The nanobody in this study covered a patch of ParE, a plasmid stabilization protein from Pseudomonadota, where a helical face bearing both greasy and acidic side chains met a strand and neighboring loops. Every structure and outcome here came from a computational model and remains unverified by measurement.

Target sequence: MQLEWTQFALQDVERLSKFLFIRNPEAARKVVIMLADAPEMLLLHPQVGPPDESWYPREVRSLFVGSYEMIYELTDSHIIILRIWHTKEDR

Starting nanobody: QVQLQESGGGLVQAGGSLRLSCVASGRTSGLDSMVWFRQAPGKERKFVAAIYKEATMYAESVKGRFTISRDNAKNTVHLQMNSLKPEDTAVYYCHSKDSVTLEHYWGKGTQVTVSS

Structure prediction before any mutation:
Amino acid sequence: MQLEWTQFALQDVERLSKFLFIRNPEAARKVVIMLADAPEMLLLHPQVGPPDESWYPREVRSLFVGSYEMIYELTDSHIIILRIWHTKEDR
Amino acid sequence: QVQLQESGGGLVQAGGSLRLSCVASGRTSGLDSMVWFRQAPGKERKFVAAIYKEATMYAESVKGRFTISRDNAKNTVHLQMNSLKPEDTAVYYCHSKDSVTLEHYWGKGTQVTVSS
């Protein structure tokens, strides 16, 4: 099982960390580490997030990580981080 | 080779709190994750919360009410459960996977019962 990040998910991390950096640079660094660490747990338990069946036939799931929601896809060989949102932002 | 032991379960009224603990013993050096699952009678085991390195993760149904934390010096993970609801009633299991041997370890579970 391999972990991949979409360009959108990487941009989400950058956007979210820059927003927080203005207020607290150390908190921003910790959030980047936390968001990078969380997908490694998915390699151990790929199906912990509930599925969103509106993506059928794609297996897309979500997981709350701190104040963020991580949207990911499972395939036979990959976990793909699709998007990351702050729980209070508009999608 | 690794043993996980849950404690802290019990009977509590809705709105109350409980603090669960999961203690790891044996060869714990490869245990980077600790995951709480719960299982209500006749239902599948469901994810509750996890801690991995700097990351804490929660099921939507418990976010804001439950807090997972780790004491690495004691090889212990805690689950602080606040604002408990009858639907939180379940056996709570802790789980870890050794990152080197790839073996899975489960505790025997601790019963949490929330009365209305």

Residues were numbered sequentially along each chain, not by an antibody scheme. Each mutant was built on and compared with the incumbent, the best design so far. Substitutions always refer to the binder.

The first mutant was Y52D, in CDR2. The tyrosine lay against the target's helical D37, E40 and M41 and hydrogen-bonded to E40. In our computational screen, Y52D was predicted to weaken binding greatly. No reliable pose emerged, probably because aspartate removed the ring and put negative charge beside acidic residues.

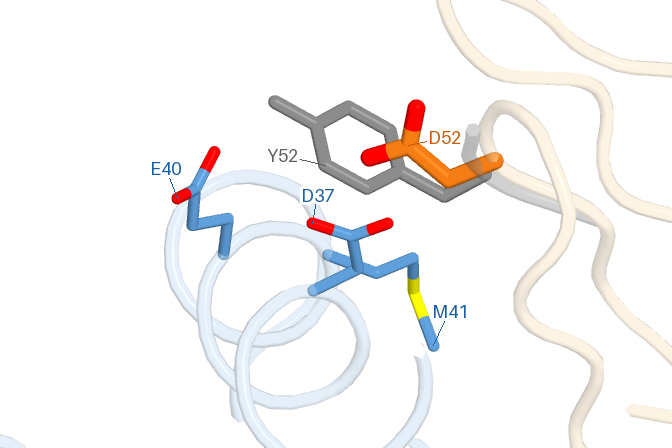
Y52D laid onto the incumbent's pose near target D37, E40 and M41, with the old side chain gray, the new one orange and the target blue. The close-ups each come from a single predicted structure, whose polar contacts are dashed; the text follows the consensus of the predictions, so the two can differ.

Y52F removed only that tyrosine's hydroxyl, its link to target E40. The predicted effect on binding was about neutral. Phenylalanine lost the hydrogen bond but still met D37, E40 and M41, suggesting that the ring mattered more. The incumbent stayed.

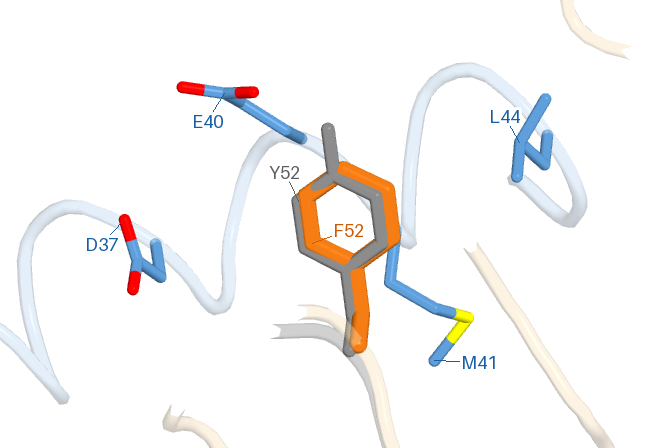
Y52F with target D37, E40, M41 and L44.

V35R+K97Q changed a CDR1 valine that grazed target H45 and a CDR3 lysine resting on target L44. As a result, predicted affinity fell sharply, and the pose became uncertain. Arginine may have crowded the interface, or glutamine may have covered L44 poorly.

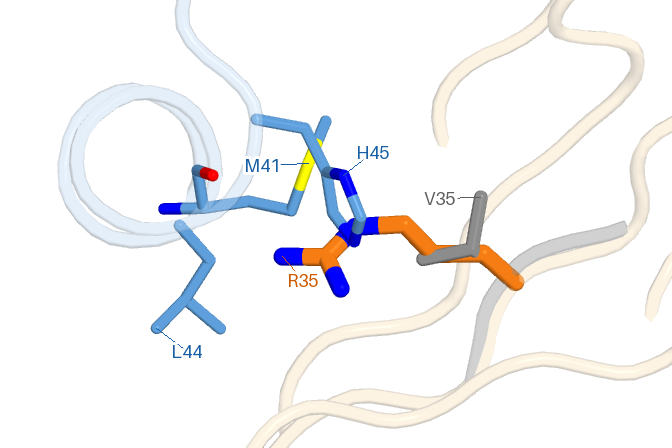
V35R laid onto the incumbent's pose near target M41, L44 and H45.

A50W+Y52M replaced two CDR2 residues that both touched target M41. The model suggested much looser binding and gave no dependable pose. Added bulk at 50 and the lost ring at 52 were both plausible causes.

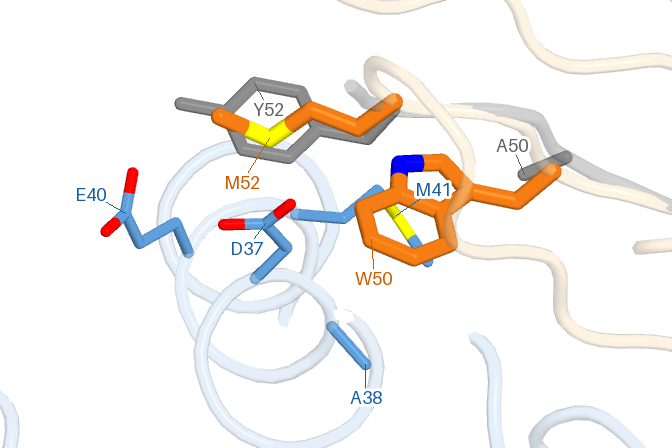
A50W+Y52M laid onto the incumbent's pose near target D37, A38, E40 and M41.

Y52N+H104Y altered the tyrosine on the target helix and a CDR3 histidine that brushed target L44. The pair presumably made the binder far inferior to the incumbent. Its placement was unresolved, and this mutant alone could not apportion the blame.

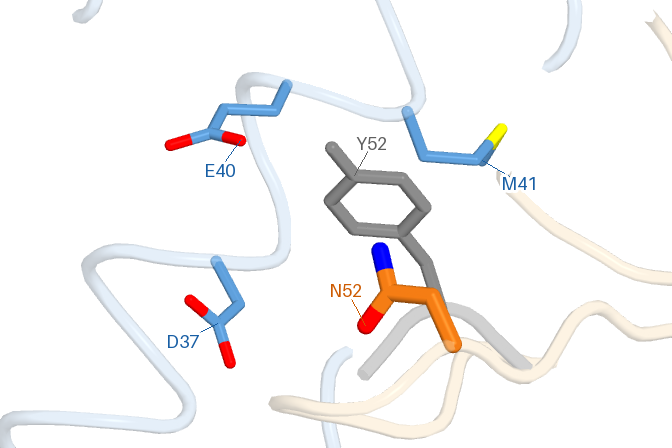
Y52N laid onto the incumbent's pose near target D37, E40 and M41.

S29D+T56Q+M57L spanned two loops. S29 had no lasting contact, T56 hydrogen-bonded backbone to backbone with target G66, and M57 nestled among target A38, M41, L63 and V65. For predicted binding, the combination was detrimental, and the pose was doubtful. Leucine may have fitted that hydrophobic patch poorly, though it was not tested alone.

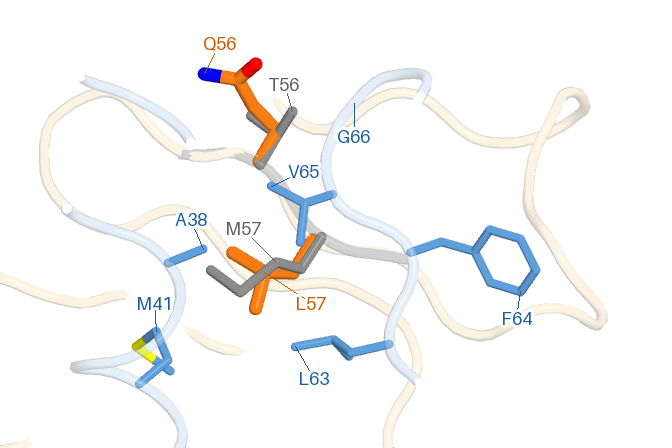
T56Q and M57L with target A38, M41, L63, F64, V65 and G66.

Y52W enlarged the ring lying over target D37, E40 and M41. The screen predicted much weaker binding, with no trustworthy pose. Since phenylalanine had been tolerated, the site seemed to need a ring of limited size.

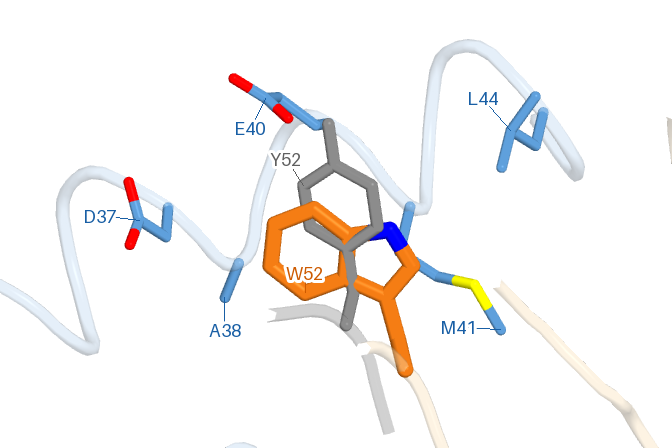
Y52W with target D37, A38, E40, M41 and L44.

Y52N was then evaluated alone, at the same helix contact, and the computed call was strongly unfavorable. The complex again lacked a settled pose. Asparagine is uncharged, so losing the ring appeared damaging even without repulsion, and this substitution sufficed to explain the Y52N+H104Y result.

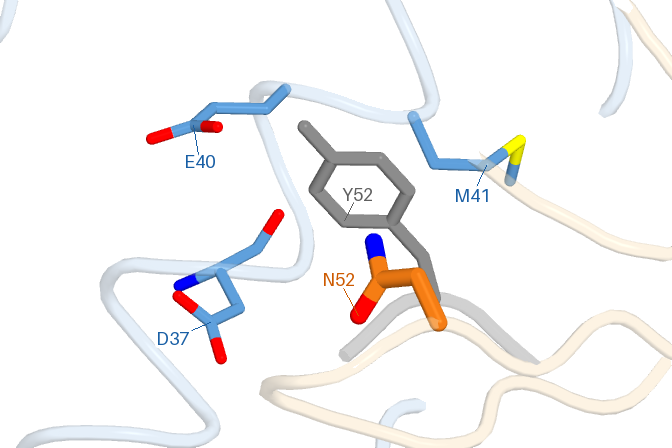
Y52N laid onto the incumbent's pose beside target D37, E40 and M41.

Y52D+A59V replaced that tyrosine and a CDR2 alanine that only skimmed target F64. Predicted affinity decreased steeply, with no credible pose. Valine evidently did not rescue the aspartate, and its own effect stayed hidden.

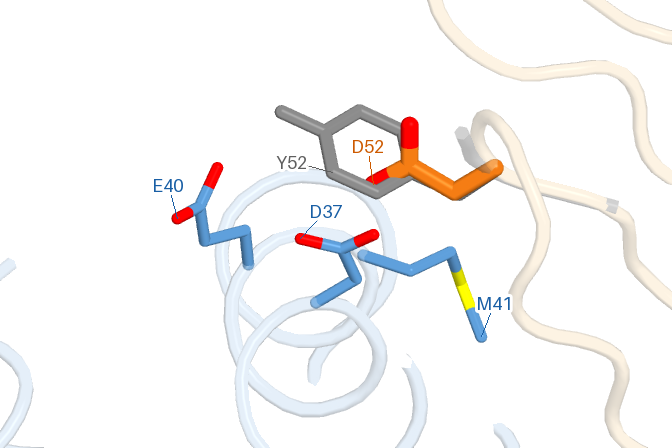
Y52D laid onto the incumbent's pose beside target D37, E40 and M41.

Y52F+A55G+A59T changed the same two positions and A55, which sat against target M34, D37 and A38. The model suggested looser binding and left the pose uncertain. Y52F alone had been neutral, so suspicion fell on the others: glycine would remove a packing methyl group and make the loop more flexible.

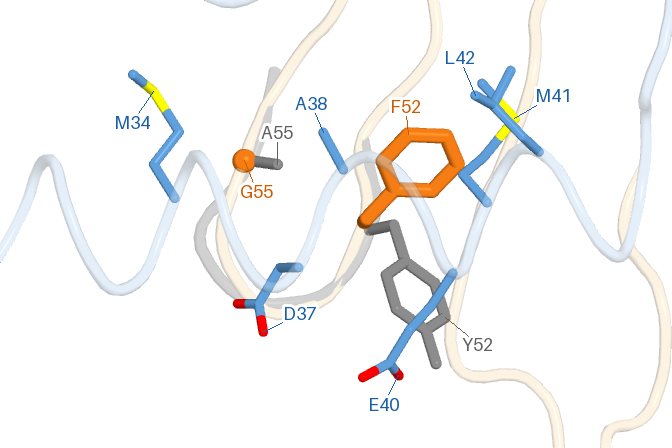
Y52F and A55G laid onto the incumbent's pose near target M34, D37, A38, E40, M41 and L42.

T56Q+L102G changed the residue whose backbone bonded to target G66 and a CDR3 leucine with no persistent contact. The pair presumably made the binder superior, and it became the incumbent. Q56 kept the backbone bond and G102 made no stable contact, so the contacts did not explain the gain.

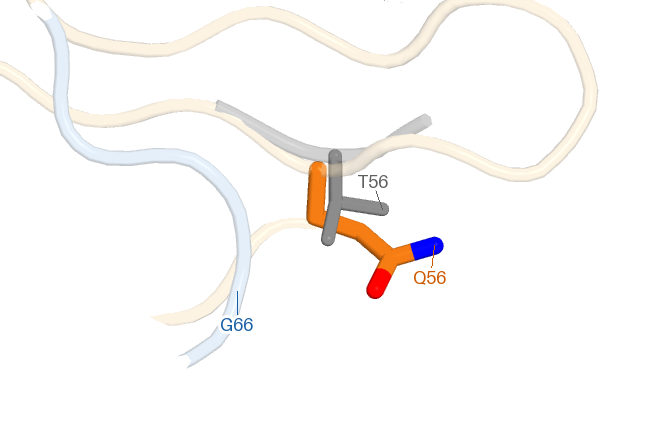
T56Q with target G66.

Y58H altered a CDR2 residue whose backbone hydrogen-bonded to that of target F64. For predicted binding it was beneficial, and it was carried forward. The bond persisted, and in later models histidine also leaned on F64 and G66. The smaller ring may have sat more comfortably beside the strand.

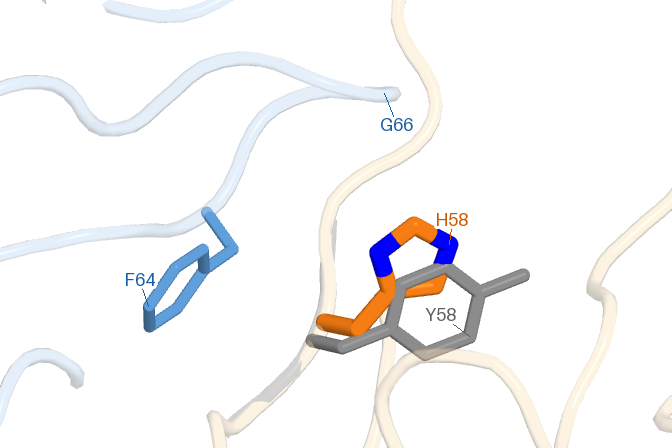
Y58H with target F64 and G66.

In S33V+E54P+A59I, the serine had grazed target L44 and the alanine target F64, while E54 touched target I33 and made a backbone hydrogen bond to target D37. The screen predicted greatly weakened binding, without a reliable pose. Proline lacks an amide hydrogen and restricts the backbone, so it may have disrupted the D37 bond, although the other substitutions could have contributed.

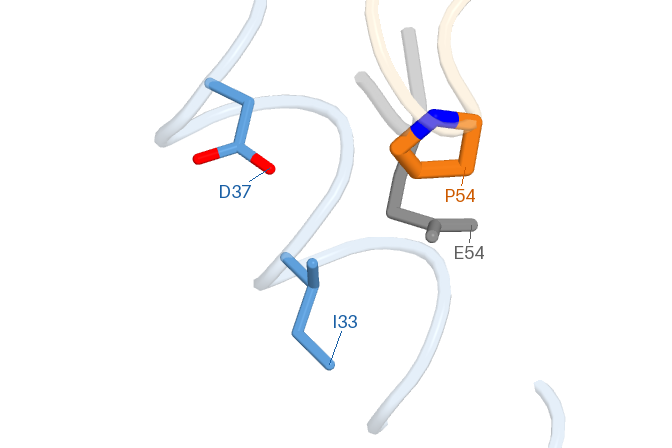
E54P with target I33 and D37.

A50W was evaluated alone, replacing the small side chain facing target M41, and the computed call was strongly unfavorable. No convincing pose was found. Tryptophan probably had no room here, which could also account for the A50W+Y52M result.

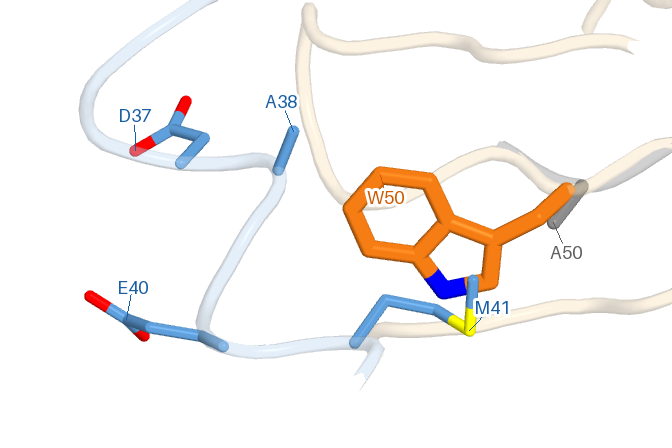
A50W laid onto the incumbent's pose near target D37, A38, E40 and M41.

H104E replaced the CDR3 histidine that had brushed target L44. As a result, predicted affinity increased, and the mutant became the incumbent. Glutamate made no lasting target contact, but binder S33 gained a hydrogen bond to target H45. The benefit may have been indirect, through a small shift in the loops.

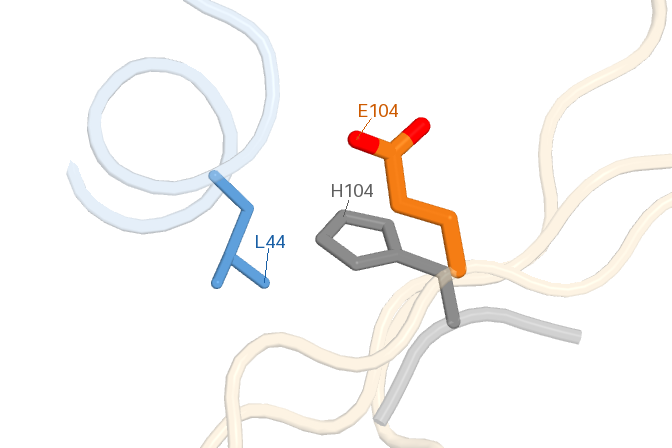
H104E with target L44.

S99G trimmed a CDR3 serine resting against target L44. The modeled complex suggested little change in binding. Glycine only grazed L44, so the serine contact seemed dispensable. The substitution was not kept.

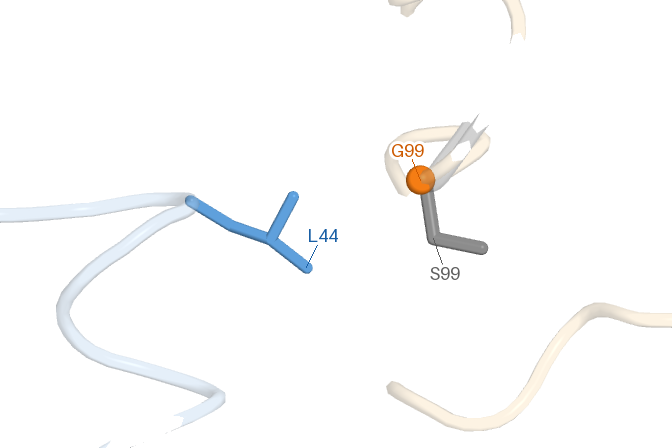
S99G with target L44.

L31I+S33P+M57I changed a CDR1 leucine without stable contacts, the serine bonded to target H45, and the methionine in the target's hydrophobic patch. The trio presumably made the binder superior, and it became the incumbent. I31 stayed off the target, P33 traded the hydrogen bond for contact with M41 and L44, and I57 kept A38, M41 and L63 but not V65. Binder A50 regained contact with M41, while binder F47 lost L63 and binder K97 lost H45. Better nonpolar cover of the helix was a plausible cause, but no substitution was isolated.

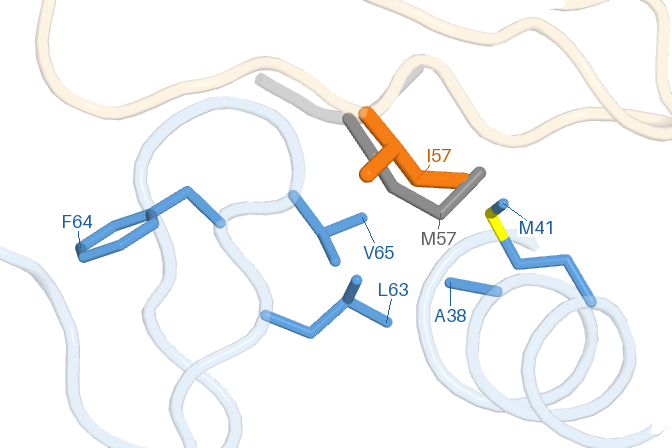
M57I with target A38, M41, L63, F64 and V65.

K97M removed the charge from the lysine lying on target L44. For predicted binding, this was highly detrimental. Methionine made only glancing contact with L44 and H45. Lysine's reach or charge may have held it in place, a reading consistent with V35R+K97Q.

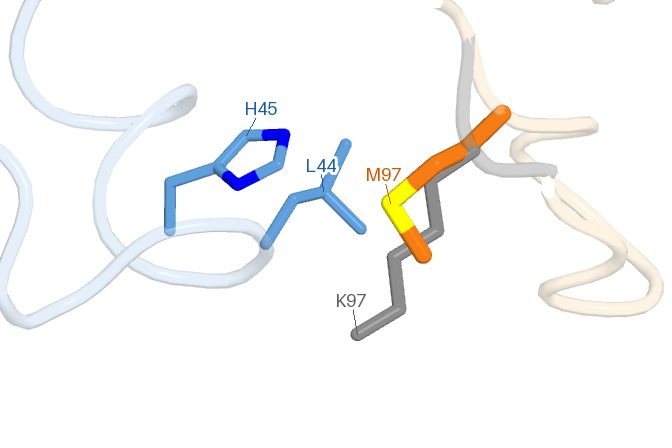
K97M with target L44 and H45.

H58Y restored tyrosine where histidine bonded to the backbone of target F64 and leaned on F64 and G66. The screen predicted much weaker binding. The backbone bond survived and binder K63 gained contact with F64, but the close fit of residue 58 against F64 and G66 was lost, again suggesting that the smaller ring fitted better. Histidine stayed.

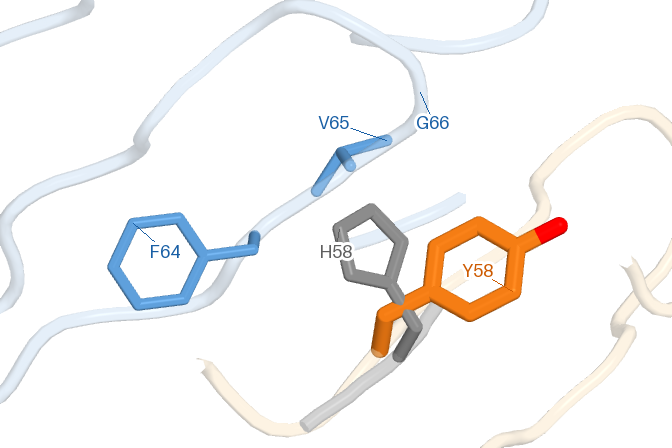
H58Y with target F64, V65 and G66.

The best design carried L31I+S33P+T56Q+M57I+Y58H+L102G+H104E. It was predicted to bind far better than the starting nanobody, with a confidently modeled interface.

Final nanobody: QVQLQESGGGLVQAGGSLRLSCVASGRTSGIDPMVWFRQAPGKERKFVAAIYKEAQIHAESVKGRFTISRDNAKNTVHLQMNSLKPEDTAVYYCHSKDSVTGEEYWGKGTQVTVSS

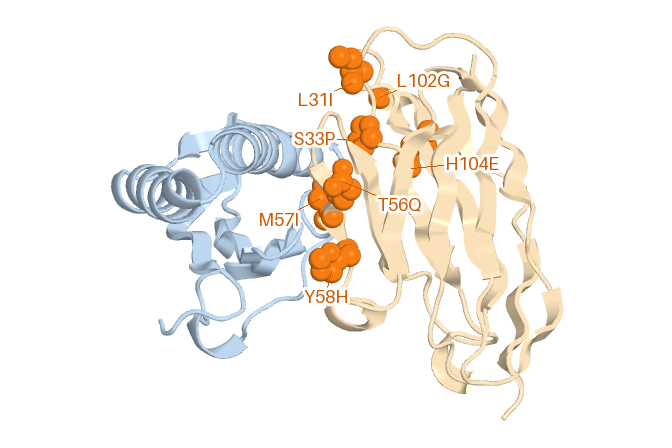
The final complex, with the target pale blue, the binder pale orange and side chains that differ from the start as orange spheres.

Against this target, the predictions favored an interface carried mainly by CDR2. On the helix, they preferred tyrosine or phenylalanine at binder position 52, over target D37 and E40, and a small residue at 50, facing M41. Binder K53, salt-bridged to E40, was never varied, and E54 and A55 were replaced only within combinations that fared worse. Beside the strand, the favored design kept backbone bonds from 56 and 58 to target G66 and F64, with histidine at 58 and a hydrophobic residue at 57 against A38, M41 and L63. Near target L44 it kept lysine at 97 and had proline at 33, while glutamate was preferred to histidine at 104.

The predictions argued against aspartate, asparagine or tryptophan at 52, tryptophan at 50, methionine at 97 and a return to tyrosine at 58. Arginine at 35, proline at 54 and glycine at 55 remained suspect, having been seen only alongside other substitutions.